The target is a TipAS antibiotic-recognition domain-containing protein from Terrisporobacter petrolearius, or possibly one domain of it. The site is a largely hydrophobic, helical surface with an adjoining loop.

Target sequence: MLEECNSIFQELTDNMGSGAESQVIQELLIKWHQSLQYFYEPSLEVLRGLGKIYSYDPEFRKVFEAIDPELPNFPQSSINCYVDELEMRWLESQYEVLQE

Starting antibody Fv, heavy and light chains: VH: EVQLVESGAEVKKPGASVKVSCKASGYISRVAIMHWVRQAPGQRLEWMGWILFGFGDTKYSQKFQDRVTITRDTSASTAYMELSSLRSEDTAIYYCARALDPDNPFNPFSHIHVLAYWGQGTLVTVSS VL: QSALTQPASVSGSPGQSITISCTGTSSFNLDKKPVSWFQQHPGKAPKLMLYDVSKRPSGVSSRFSGSKSGNTASLTISGLQAEDEADYYCSSDAGSGRVVFGGGTKLTVL

Here is the predicted structure of the unmutated complex.
Amino acid sequence: MLEECNSIFQELTDNMGSGAESQVIQELLIKWHQSLQYFYEPSLEVLRGLGKIYSYDPEFRKVFEAIDPELPNFPQSSINCYVDELEMRWLESQYEVLQE
Amino acid sequence: EVQLVESGAEVKKPGASVKVSCKASGYISRVAIMHWVRQAPGQRLEWMGWILFGFGDTKYSQKFQDRVTITRDTSASTAYMELSSLRSEDTAIYYCARALDPDNPFNPFSHIHVLAYWGQGTLVTVSS
Amino acid sequence: QSALTQPASVSGSPGQSITISCTGTSSFNLDKKPVSWFQQHPGKAPKLMLYDVSKRPSGVSSRFSGSKSGNTASLTISGLQAEDEADYYCSSDAGSGRVVFGGGTKLTVL
């Protein structure tokens, strides 16, 4: 689990050029989410909050700024896209239940 | 160094509630996990639950979930545990504990189960 | 009922090594789970001695070591000293973010 998390982080940084909404980034975020779930299933609000922490917490932010000034917003942007998709799928599942 | 200071001893009657506080020294991370554990006289440690400090998410032991509420005040760096409908068997020392910081900050839950720093304990006595 | 079983007491002489066991039940298997160990002196809060089976926090003596084989974790204390006399608890991940403690073991140094 820890080794998977380190590999996922490295792949995220290697593929940031594909964009926050890209399939490669979103698939990496699925793996990241699964690594958290091993210990505890976080709420969608916690997932968004982690994205905000990674982009705006001074210790995280300065690491990303040193690489590229546009990079610090990437974790929040990509995780928000991911969580938006999860919410859409949840809403779709509720709609199907209501029609039955 | 992380230090946790709990509120003072309490004496309560059966049926009452008690609220114990746990103040952390200095800054406490939004992803810090604060546990509550109790120990009746001469008895084993019993895990009661935890709170994800910055977000307020909680997890409770099945034994206590109907009577325990864990909250926090982020501006005061303080967690609280409230136990309702007290009985004499609730007489115990109540500890707060902070989980060990994660090795990898991108997985803040990896040490959720590692209770690394403990408060001094709060004695709650329930008697008629 | 406890998901983790520990002997009620163990004893040893100064300078010896002793081992305290922590065993899961038939319904709770430790084999793929983390284990922490705590020392508790009378009237004091527990102190974390080991986590993730065998890792020592800063400031804990190398006399304390941990291992796990199958459904049983072990705490080994080498070179026993009088101050090692205390209660010892194991704990583990009970699933879904929950925590469980063993029943505790009283170590007496004779």
């Amino acid at each position: 689990m820890l080794e998977e998390c380190n590999s996922i982080f490295q792949e995220l940084t290697d593929n940031m050029g594909s964009g926050a909404e890209s399939q490669v980034i979103q698939e990496l975020l699925i793996k990241w989410h699964q690594s958290l779930q091993y210990f505890y299933e976080p709420s969608l609000e916690v997932l968004r909050g982690l994205g905000k922490i990674y982009s705006y917490d001074p210790e995280f932010r300065k690491v990303f700024e040193a690489i590229d000034p546009e990079l610090p917003n990437f974790p929040q942007s990509s995780i928000n896209c991911y969580v938006d998709e999860l919410e859409m799928r949840w809403l779709e599942s509720q709609y199907e239940v209501l029609q039955e | 160094e992380v230090q946790l200071v709990e509120s003072g001893a309490e004496v309560k009657k059966p049926g009452a509630s008690v609220k114990v506080s746990c103040k952390a020294s200095g800054y406490i991370s939004r992803v810090a996990i604060m546990h509550w554990v109790r120990q009746a006289p001469g008895q084993r440690l019993e895990w009661m639950g935890w709170i994800l400090f910055g977000f307020g998410d909680t997890k409770y032991s099945q034994k206590f979930q109907d009577r325990v509420t864990i909250t926090r005040d982020t501006s005061a760096s303080t967690a609280y545990m409230e136990l309702s409908s007290l009985r004499s068997e609730d007489t115990a020392i109540y500890y707060c504990a902070r989980a060990l910081d994660p090795d990898n900050p991108f997985n803040p839950f990896s040490h959720i189960h590692v209770l690394a720093y403990w408060g001094q304990g709060t004695l709650v006595t329930v008697s008629s | 009922q406890s998901a983790l079983t520990q002997p009620a007491s163990v004893s040893g002489s100064p300078g010896q090594s002793i081992t305290i066991s922590c065993t899961g039940t038939s319904s709770f298997n430790l084999d793929k789970k983390p284990v922490s160990w705590f020392q508790q002196h009378p009237g004091k809060a527990p102190k974390l001695m080991l986590y993730d089976v065998s890792k020592r926090p800063s400031g804990v003596s190398s006399r304390f070591s941990g291992s796990k084989s199958g459904n049983t974790a072990s705490l080994t204390i080498s070179g026993l000293q009088a101050e090692d006399e205390a209660d010892y608890y194991c704990s583990s991940d009970a699933g879904s973010g929950r925590v469980v403690f063993g029943g505790g073991t009283k170590l007496t140094v004779l």

Nothing here is measured in a lab: every structure and outcome is computed. Numbering runs sequentially along each chain. Antibody residues are marked heavy or light, and all others belong to the target. Each step is compared with the parent sequence, the best design so far.

## Step 1

Is the predicted effect of heavy Pro105Glu on affinity positive, negative, or null?

Result: Null. In CDR-H3, glutamate keeps proline's contact with target Phe60 but loses a backbone hydrogen bond to target Tyr54, apparently at little cost. The parent stands.

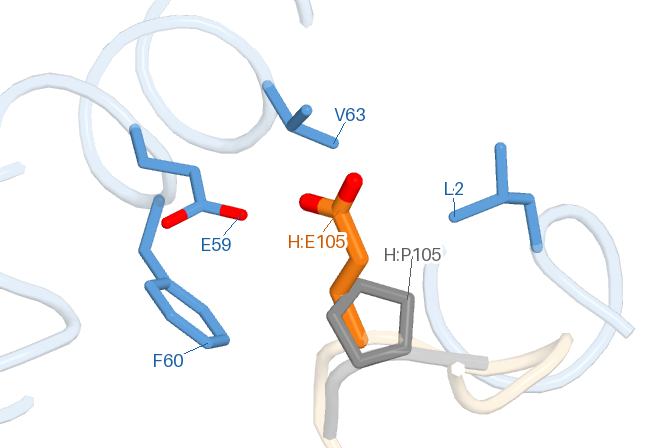
Heavy Pro105Glu near target Phe60 and Val63, with the old side chain gray, the new one orange and target residues blue. Throughout, dashed lines are the polar contacts of just the one model drawn; the text counts only contacts that most of the models share.

## Step 2

What is your call on heavy Asp57Glu: keep, cut, or indifferent?

Result: Keep; predicted binding improves. This CDR-H2 aspartate hydrogen-bonds to target Tyr40 and Ser43. Glutamate preserves both bonds, adds one to the Ser43 backbone, and rests against Tyr40 and Val46. Its extra methylene probably gives the same charge a better reach. This becomes the parent.

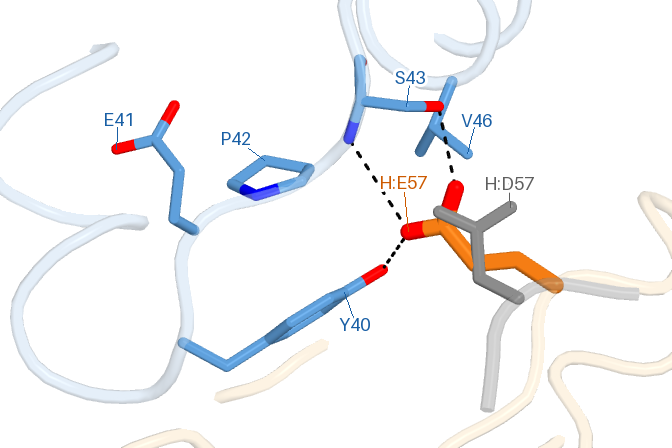
Heavy Asp57Glu with target Tyr40, Ser43 and Val46.

## Step 3

Would heavy Phe55Tyr/light Gly97Arg hurt the binder's grip on the target?

Result: Yes, predicted binding weakens greatly. In the parent, heavy Phe55 covers target Val46, Gly49 and Ile53, while light Gly97 makes a backbone hydrogen bond with Phe39. The variant cannot be placed reliably on the target. A hydroxyl on a hydrophobic patch or a bulky arginine in CDR-L3 could be responsible.

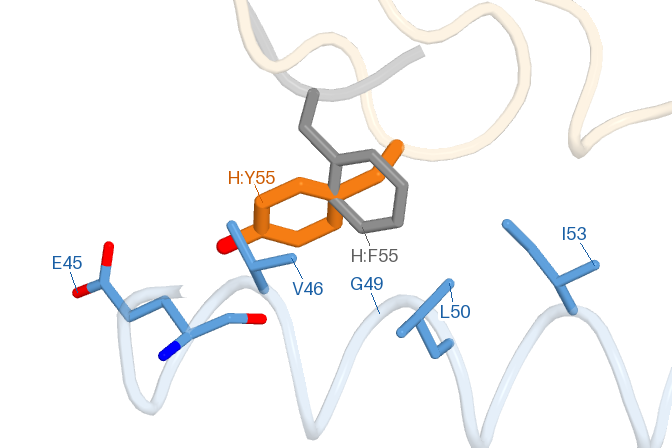
Heavy Phe55Tyr with target Val46, Gly49, Leu50 and Ile53.

## Step 4

What does light Asn29Ile/Pro34Leu/Asp93Leu do to affinity for the target?

Result: It raises predicted affinity. None of the original residues touches the target consistently, nor does light Ile29, but both leucines, in CDR-L1 and CDR-L3, meet target Phe39. Light Lys32 also engages Tyr38, while light Gly97 and heavy Asn104 each lose a hydrogen bond to the target backbone. Burying the Phe39 ring plausibly explains the gain, though no mutation is isolated. All three carry forward.

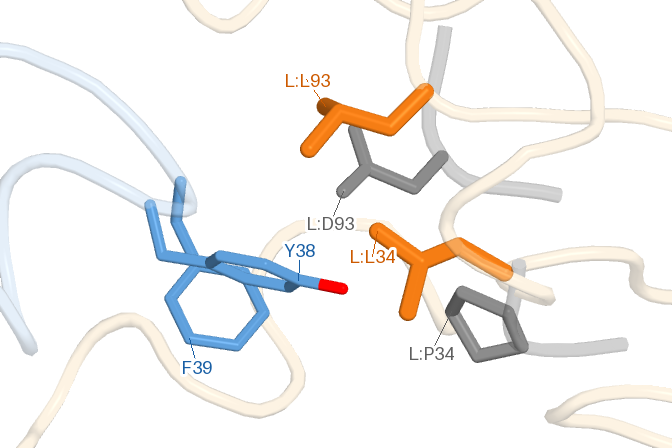
Light Pro34Leu/Asp93Leu with target Tyr38 and Phe39.

## Step 5

Would heavy Ile112Leu bind more weakly than the parent, or more strongly?

Result: Probably neither; the predictions are roughly equal. This CDR-H3 side chain shifts from target Tyr40 to Phe39, exchanging one aromatic partner for another. Isoleucine stays.

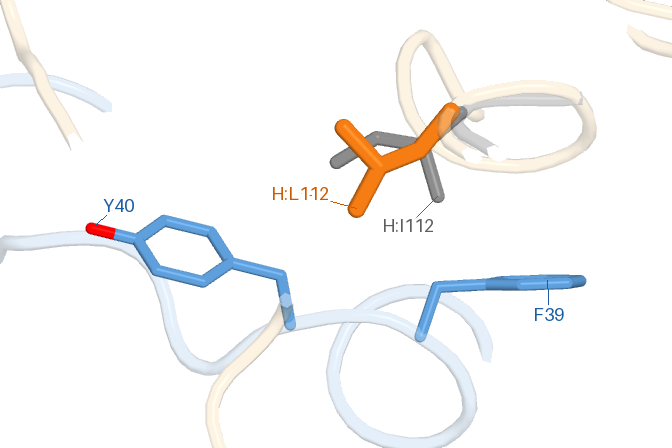
Heavy Ile112Leu with target Phe39 and Tyr40.

## Step 6

Is heavy Val31Asp/Pro108Ile/Ser110Gly a stronger binder?

Result: No, it is predicted to bind about as well. In CDR-H1, heavy Val31 only grazes target Leu50 and Ile53, and aspartate makes no lasting contact. Heavy Ile108 takes over proline's contact with Leu50, while heavy Gly110 gives up most of serine's with Phe39. The lost contacts seem minor, and the parent stands.

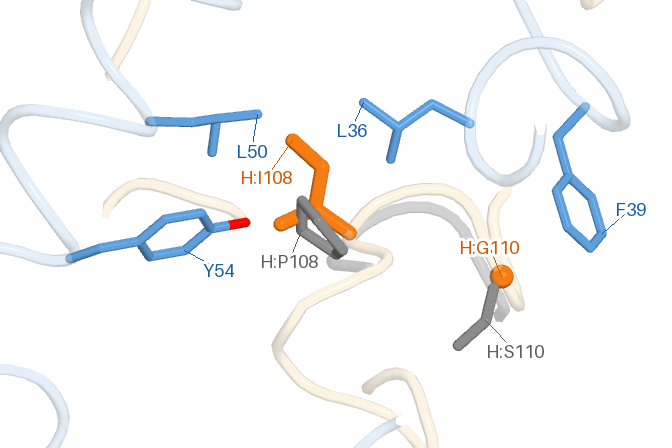
Heavy Pro108Ile/Ser110Gly with target Phe39 and Leu50.

## Step 7

Does light Leu30Arg have a positive, negative, or null effect on affinity?

Result: Null, as modelled. Neither side chain at this CDR-L1 position holds a contact with the target, so the new charge likely has little to act on. Leucine stays.

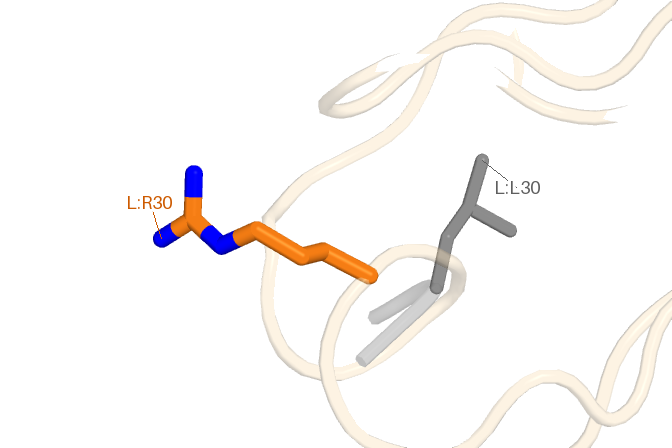
Light Leu30Arg, with the old binder laid onto the new pose and no target residue close enough to draw.

## Step 8

Keep, cut, or indifferent: what about heavy Pro105Glu/Phe106Trp/Ser110Val?

Result: Indifferent; predicted binding is flat. Heavy Trp106 retains phenylalanine's contacts with target Phe9, Tyr54 and Phe64 and its backbone hydrogen bonds to Trp32 and Tyr54, trading Val63 for Cys5. Heavy Glu105 moves from Phe60 to Val63, and heavy Val110 adds Leu2 to Phe39. The aromatic pocket seems to accept a larger ring, but the parent is unchanged.

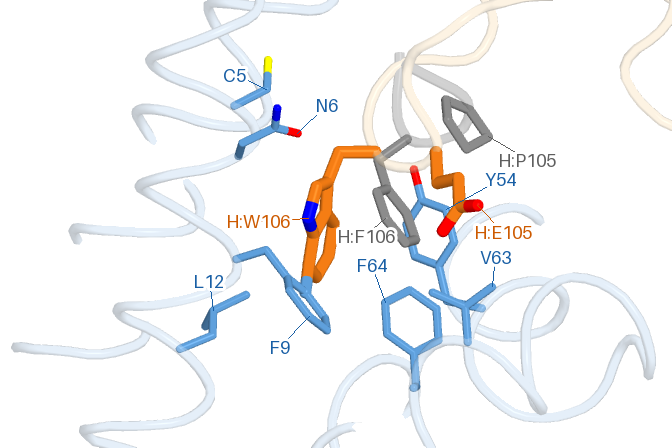
Heavy Phe106Trp/Pro105Glu with target Cys5, Phe9, Tyr54, Val63 and Phe64.

## Step 9

Would heavy Phe55Gly/heavy Phe109Tyr/light Leu93Gly loosen the binder's hold?

Result: Yes, the predicted loss is large. The glycines remove heavy Phe55's packing along target Val46, Gly49, Leu50 and Ile53, and light Leu93's against Phe39. Heavy Tyr109 keeps Leu36, Tyr40 and Pro42 but exchanges Phe39 for Leu50. Uncovering two hydrophobic patches is the likeliest cause, although the tyrosine may contribute.

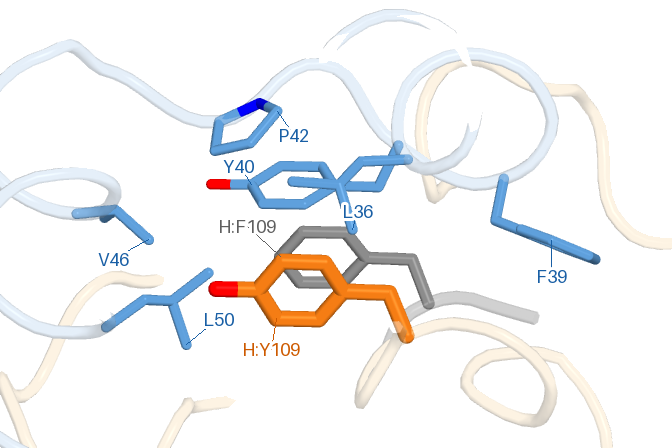
Heavy Phe109Tyr with target Leu36, Phe39, Tyr40, Pro42 and Leu50.

## Step 10

What happens to affinity with heavy Ile112Val?

Result: Predicted affinity is essentially unchanged. The shorter valine leaves target Tyr40 and only brushes Phe39, while light Gly97 regains its backbone bond to Phe39. As with leucine, the exact aliphatic shape seems unimportant. Isoleucine remains.

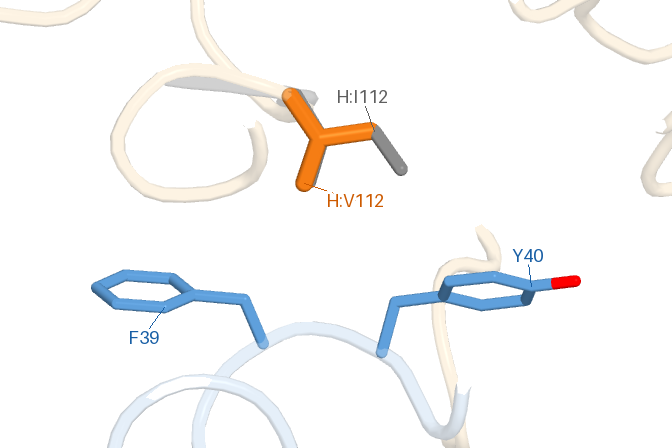
Heavy Ile112Val with target Phe39 and Tyr40.

## Step 11

Would heavy Arg30Trp/Gly54Tyr bind more weakly or more strongly than the parent?

Result: More strongly, by prediction. In CDR-H1, heavy Arg30 touches target Ile53 and forms a salt bridge with target Asp57. Tryptophan gives up that bridge and spreads across target Leu50, Ile53, Tyr54 and Phe60. In CDR-H2, heavy Tyr54 reaches Ile53, where glycine had no stable contact. The added hydrophobic burial probably outweighs the ion pair, though the credit cannot be divided. Both mutations join the parent.

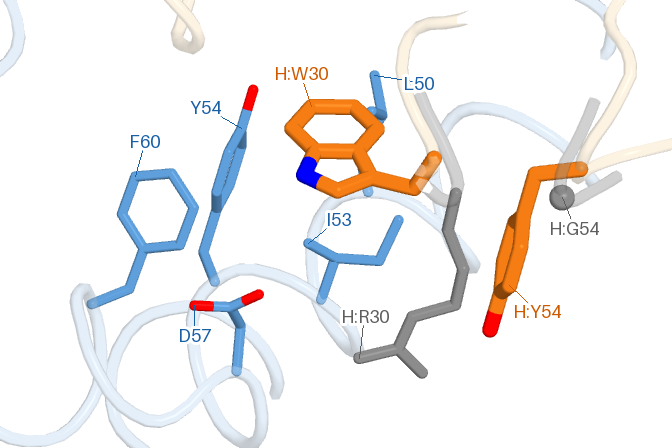
Heavy Arg30Trp/Gly54Tyr with target Leu50, Ile53, Tyr54, Asp57 and Phe60.

## Step 12

Is heavy Ser110Gly/light Leu93Trp/light Gly97Arg a stronger binder?

Result: No, it is predicted to be weaker. Light Trp93 keeps leucine's contact with target Phe39 and adds a hydrogen bond to its backbone, while light Arg97 and heavy Gly110 merely skim it. Heavy Phe109 loses Leu50, and heavy Ile112 loses Tyr40. Since heavy Ser110Gly was tolerated in step 6, crowding by the larger light-chain residues is a reasonable suspicion.

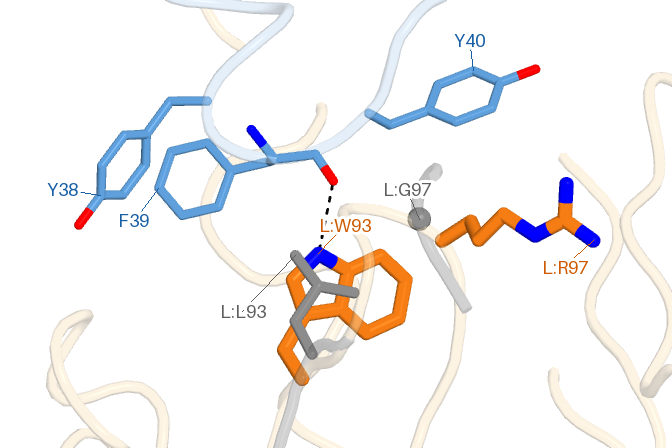
Light Leu93Trp/Gly97Arg with target Tyr38, Phe39 and Tyr40.

## Step 13

Is the computed effect of light Lys32Gln positive, negative, or null?

Result: Null. Lysine lies against target Tyr38 and hydrogen-bonds to its backbone; glutamine does neither. These contacts apparently add little, which also points to the leucines in step 4. Lysine stays.

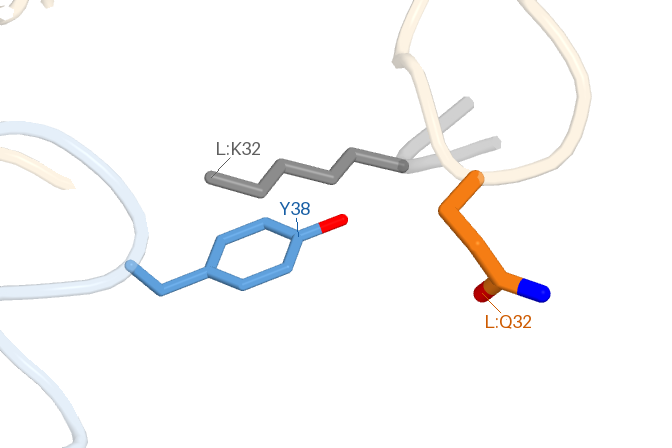
Light Lys32Gln with target Tyr38.

## Step 14

What is your call on heavy Trp30Ser/Glu57Asp: keep, cut, or indifferent?

Result: Cut; predicted binding worsens. Serine keeps target Ile53 and hydrogen-bonds to target Asp57, but abandons Leu50, Tyr54 and Phe60. Heavy Asp57 loses the bonds to Tyr40 and the Ser43 backbone. Lost burial and shorter reach may both matter, the latter agreeing with step 2.

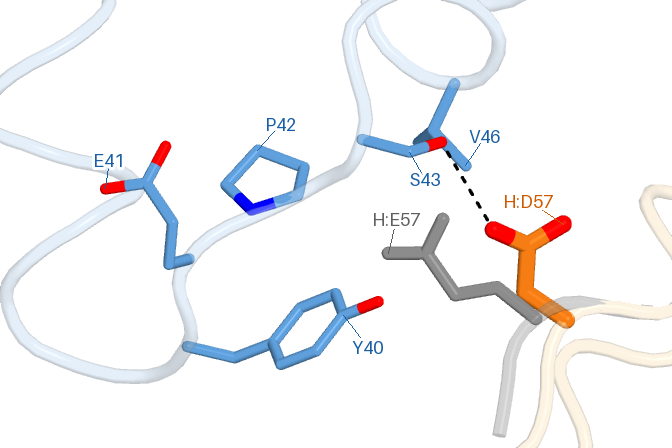
Heavy Glu57Asp with target Tyr40, Ser43 and Val46.

## Step 15

Would heavy Ser110Ala hurt the binder's grip?

Result: No, predicted binding holds steady. Alanine preserves serine's contact with target Phe39 and also touches Leu2, so the hydroxyl appears dispensable. Serine is retained.

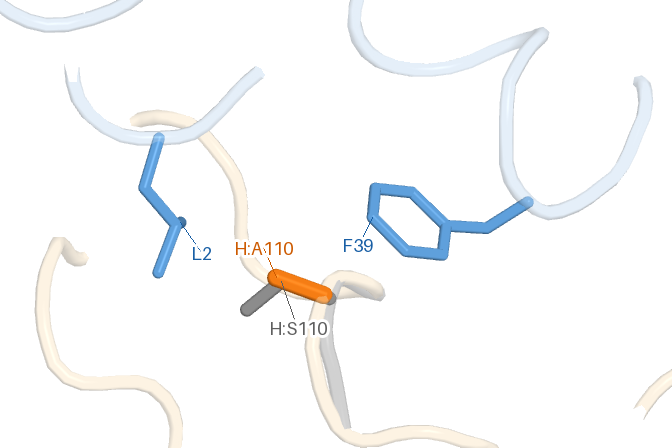
Heavy Ser110Ala with target Leu2 and Phe39.

## Step 16

What does heavy Phe55Ile/Glu57Asp do to affinity?

Result: It lowers predicted affinity. Isoleucine touches the same target residues as phenylalanine, but aspartate loses its hydrogen bonds to Tyr40 and Ser43. Heavy Trp30 also slides off target Leu50, Tyr54 and Phe60. The aspartate is a known liability in these predictions, so isoleucine's share is uncertain.

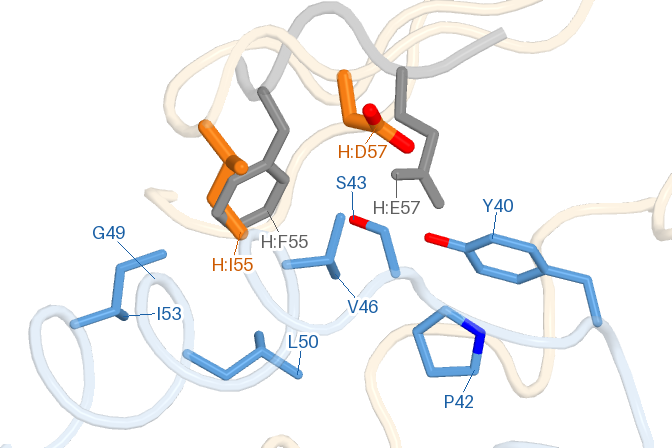
Heavy Phe55Ile/Glu57Asp with target Tyr40, Ser43, Val46 and Ile53.

## Step 17

Would heavy Phe55Ile/light Gly97Ser bind more weakly than the parent, or more strongly?

Result: Far more weakly, by prediction. Isoleucine again keeps phenylalanine's partners. Where glycine barely reaches the target, serine hydrogen-bonds to the Phe39 backbone and meets Tyr40. These contacts do not explain the drop. Elsewhere, heavy Trp30 leaves target Leu50 and Tyr54, and heavy Glu57 loses its bond to the Ser43 backbone. Trp30 shifts in both isoleucine variants, so heavy Phe55 may help position it.

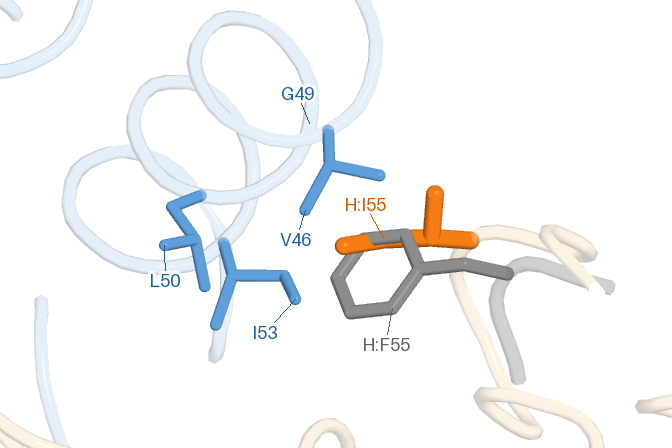
Heavy Phe55Ile with target Val46, Gly49, Leu50 and Ile53.

## Step 18

Is heavy Tyr54Ile/Ser110Thr/Ile112Trp a stronger binder?

Result: No, it is predicted to be much weaker. Heavy Ile54 loses tyrosine's contact with target Ile53, and heavy Trp30 loses target Tyr54. Threonine keeps serine's contact with Phe39. Heavy Trp112 retains Tyr40 and adds packing and a hydrogen bond to Phe39. The missing tyrosine or the tryptophan's bulk could be responsible; the two are not separated.

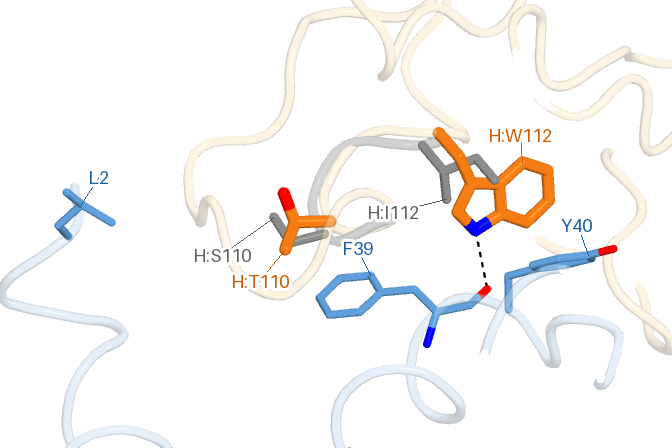
Heavy Ile112Trp/Ser110Thr with target Leu2, Phe39 and Tyr40.

## The resulting design

The best design is the parent from step 11, carrying heavy Arg30Trp/Gly54Tyr/Asp57Glu and light Asn29Ile/Pro34Leu/Asp93Leu. It is predicted to bind far better than the starting antibody, with a confidently modelled interface.

Final sequence: VH: EVQLVESGAEVKKPGASVKVSCKASGYISWVAIMHWVRQAPGQRLEWMGWILFYFGETKYSQKFQDRVTITRDTSASTAYMELSSLRSEDTAIYYCARALDPDNPFNPFSHIHVLAYWGQGTLVTVSS VL: QSALTQPASVSGSPGQSITISCTGTSSFILDKKLVSWFQQHPGKAPKLMLYDVSKRPSGVSSRFSGSKSGNTASLTISGLQAEDEADYYCSSLAGSGRVVFGGGTKLTVL

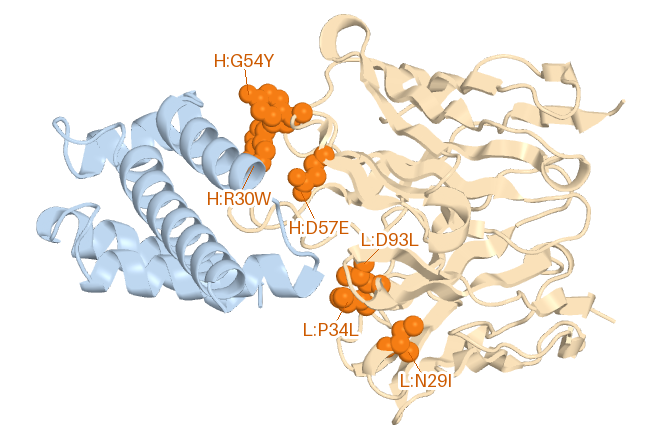
The whole final complex, target pale blue and binder pale orange, with side chains that differ from the start as orange spheres.

## What this target wants

The predictions favor broad hydrophobic coverage. Aromatics at heavy 30, 54 and 55 cover the target surface formed by Val46, Leu50, Ile53, Tyr54 and Phe60. From CDR-H3, heavy Phe106 sits against Phe9, Tyr54 and Phe60, and heavy Phe109 against Leu36, Tyr40 and Pro42. Leucines at light 34 and 93 flank Phe39. The clearest polar preference is glutamate over aspartate at heavy 57, reaching Tyr40 and Ser43.

There is latitude at light 30 and 32 and heavy 105, for small residues at heavy 110, and for aliphatic ones at heavy 112. The predictions argue against shrinking the aromatics at heavy 30 and 54, replacing heavy Phe55 or light Gly97, or putting tryptophan at light 93 or heavy 112, though each warning rests on combined mutations. An extra hydrogen bond is no guarantee: several variants gain one while their predicted binding falls.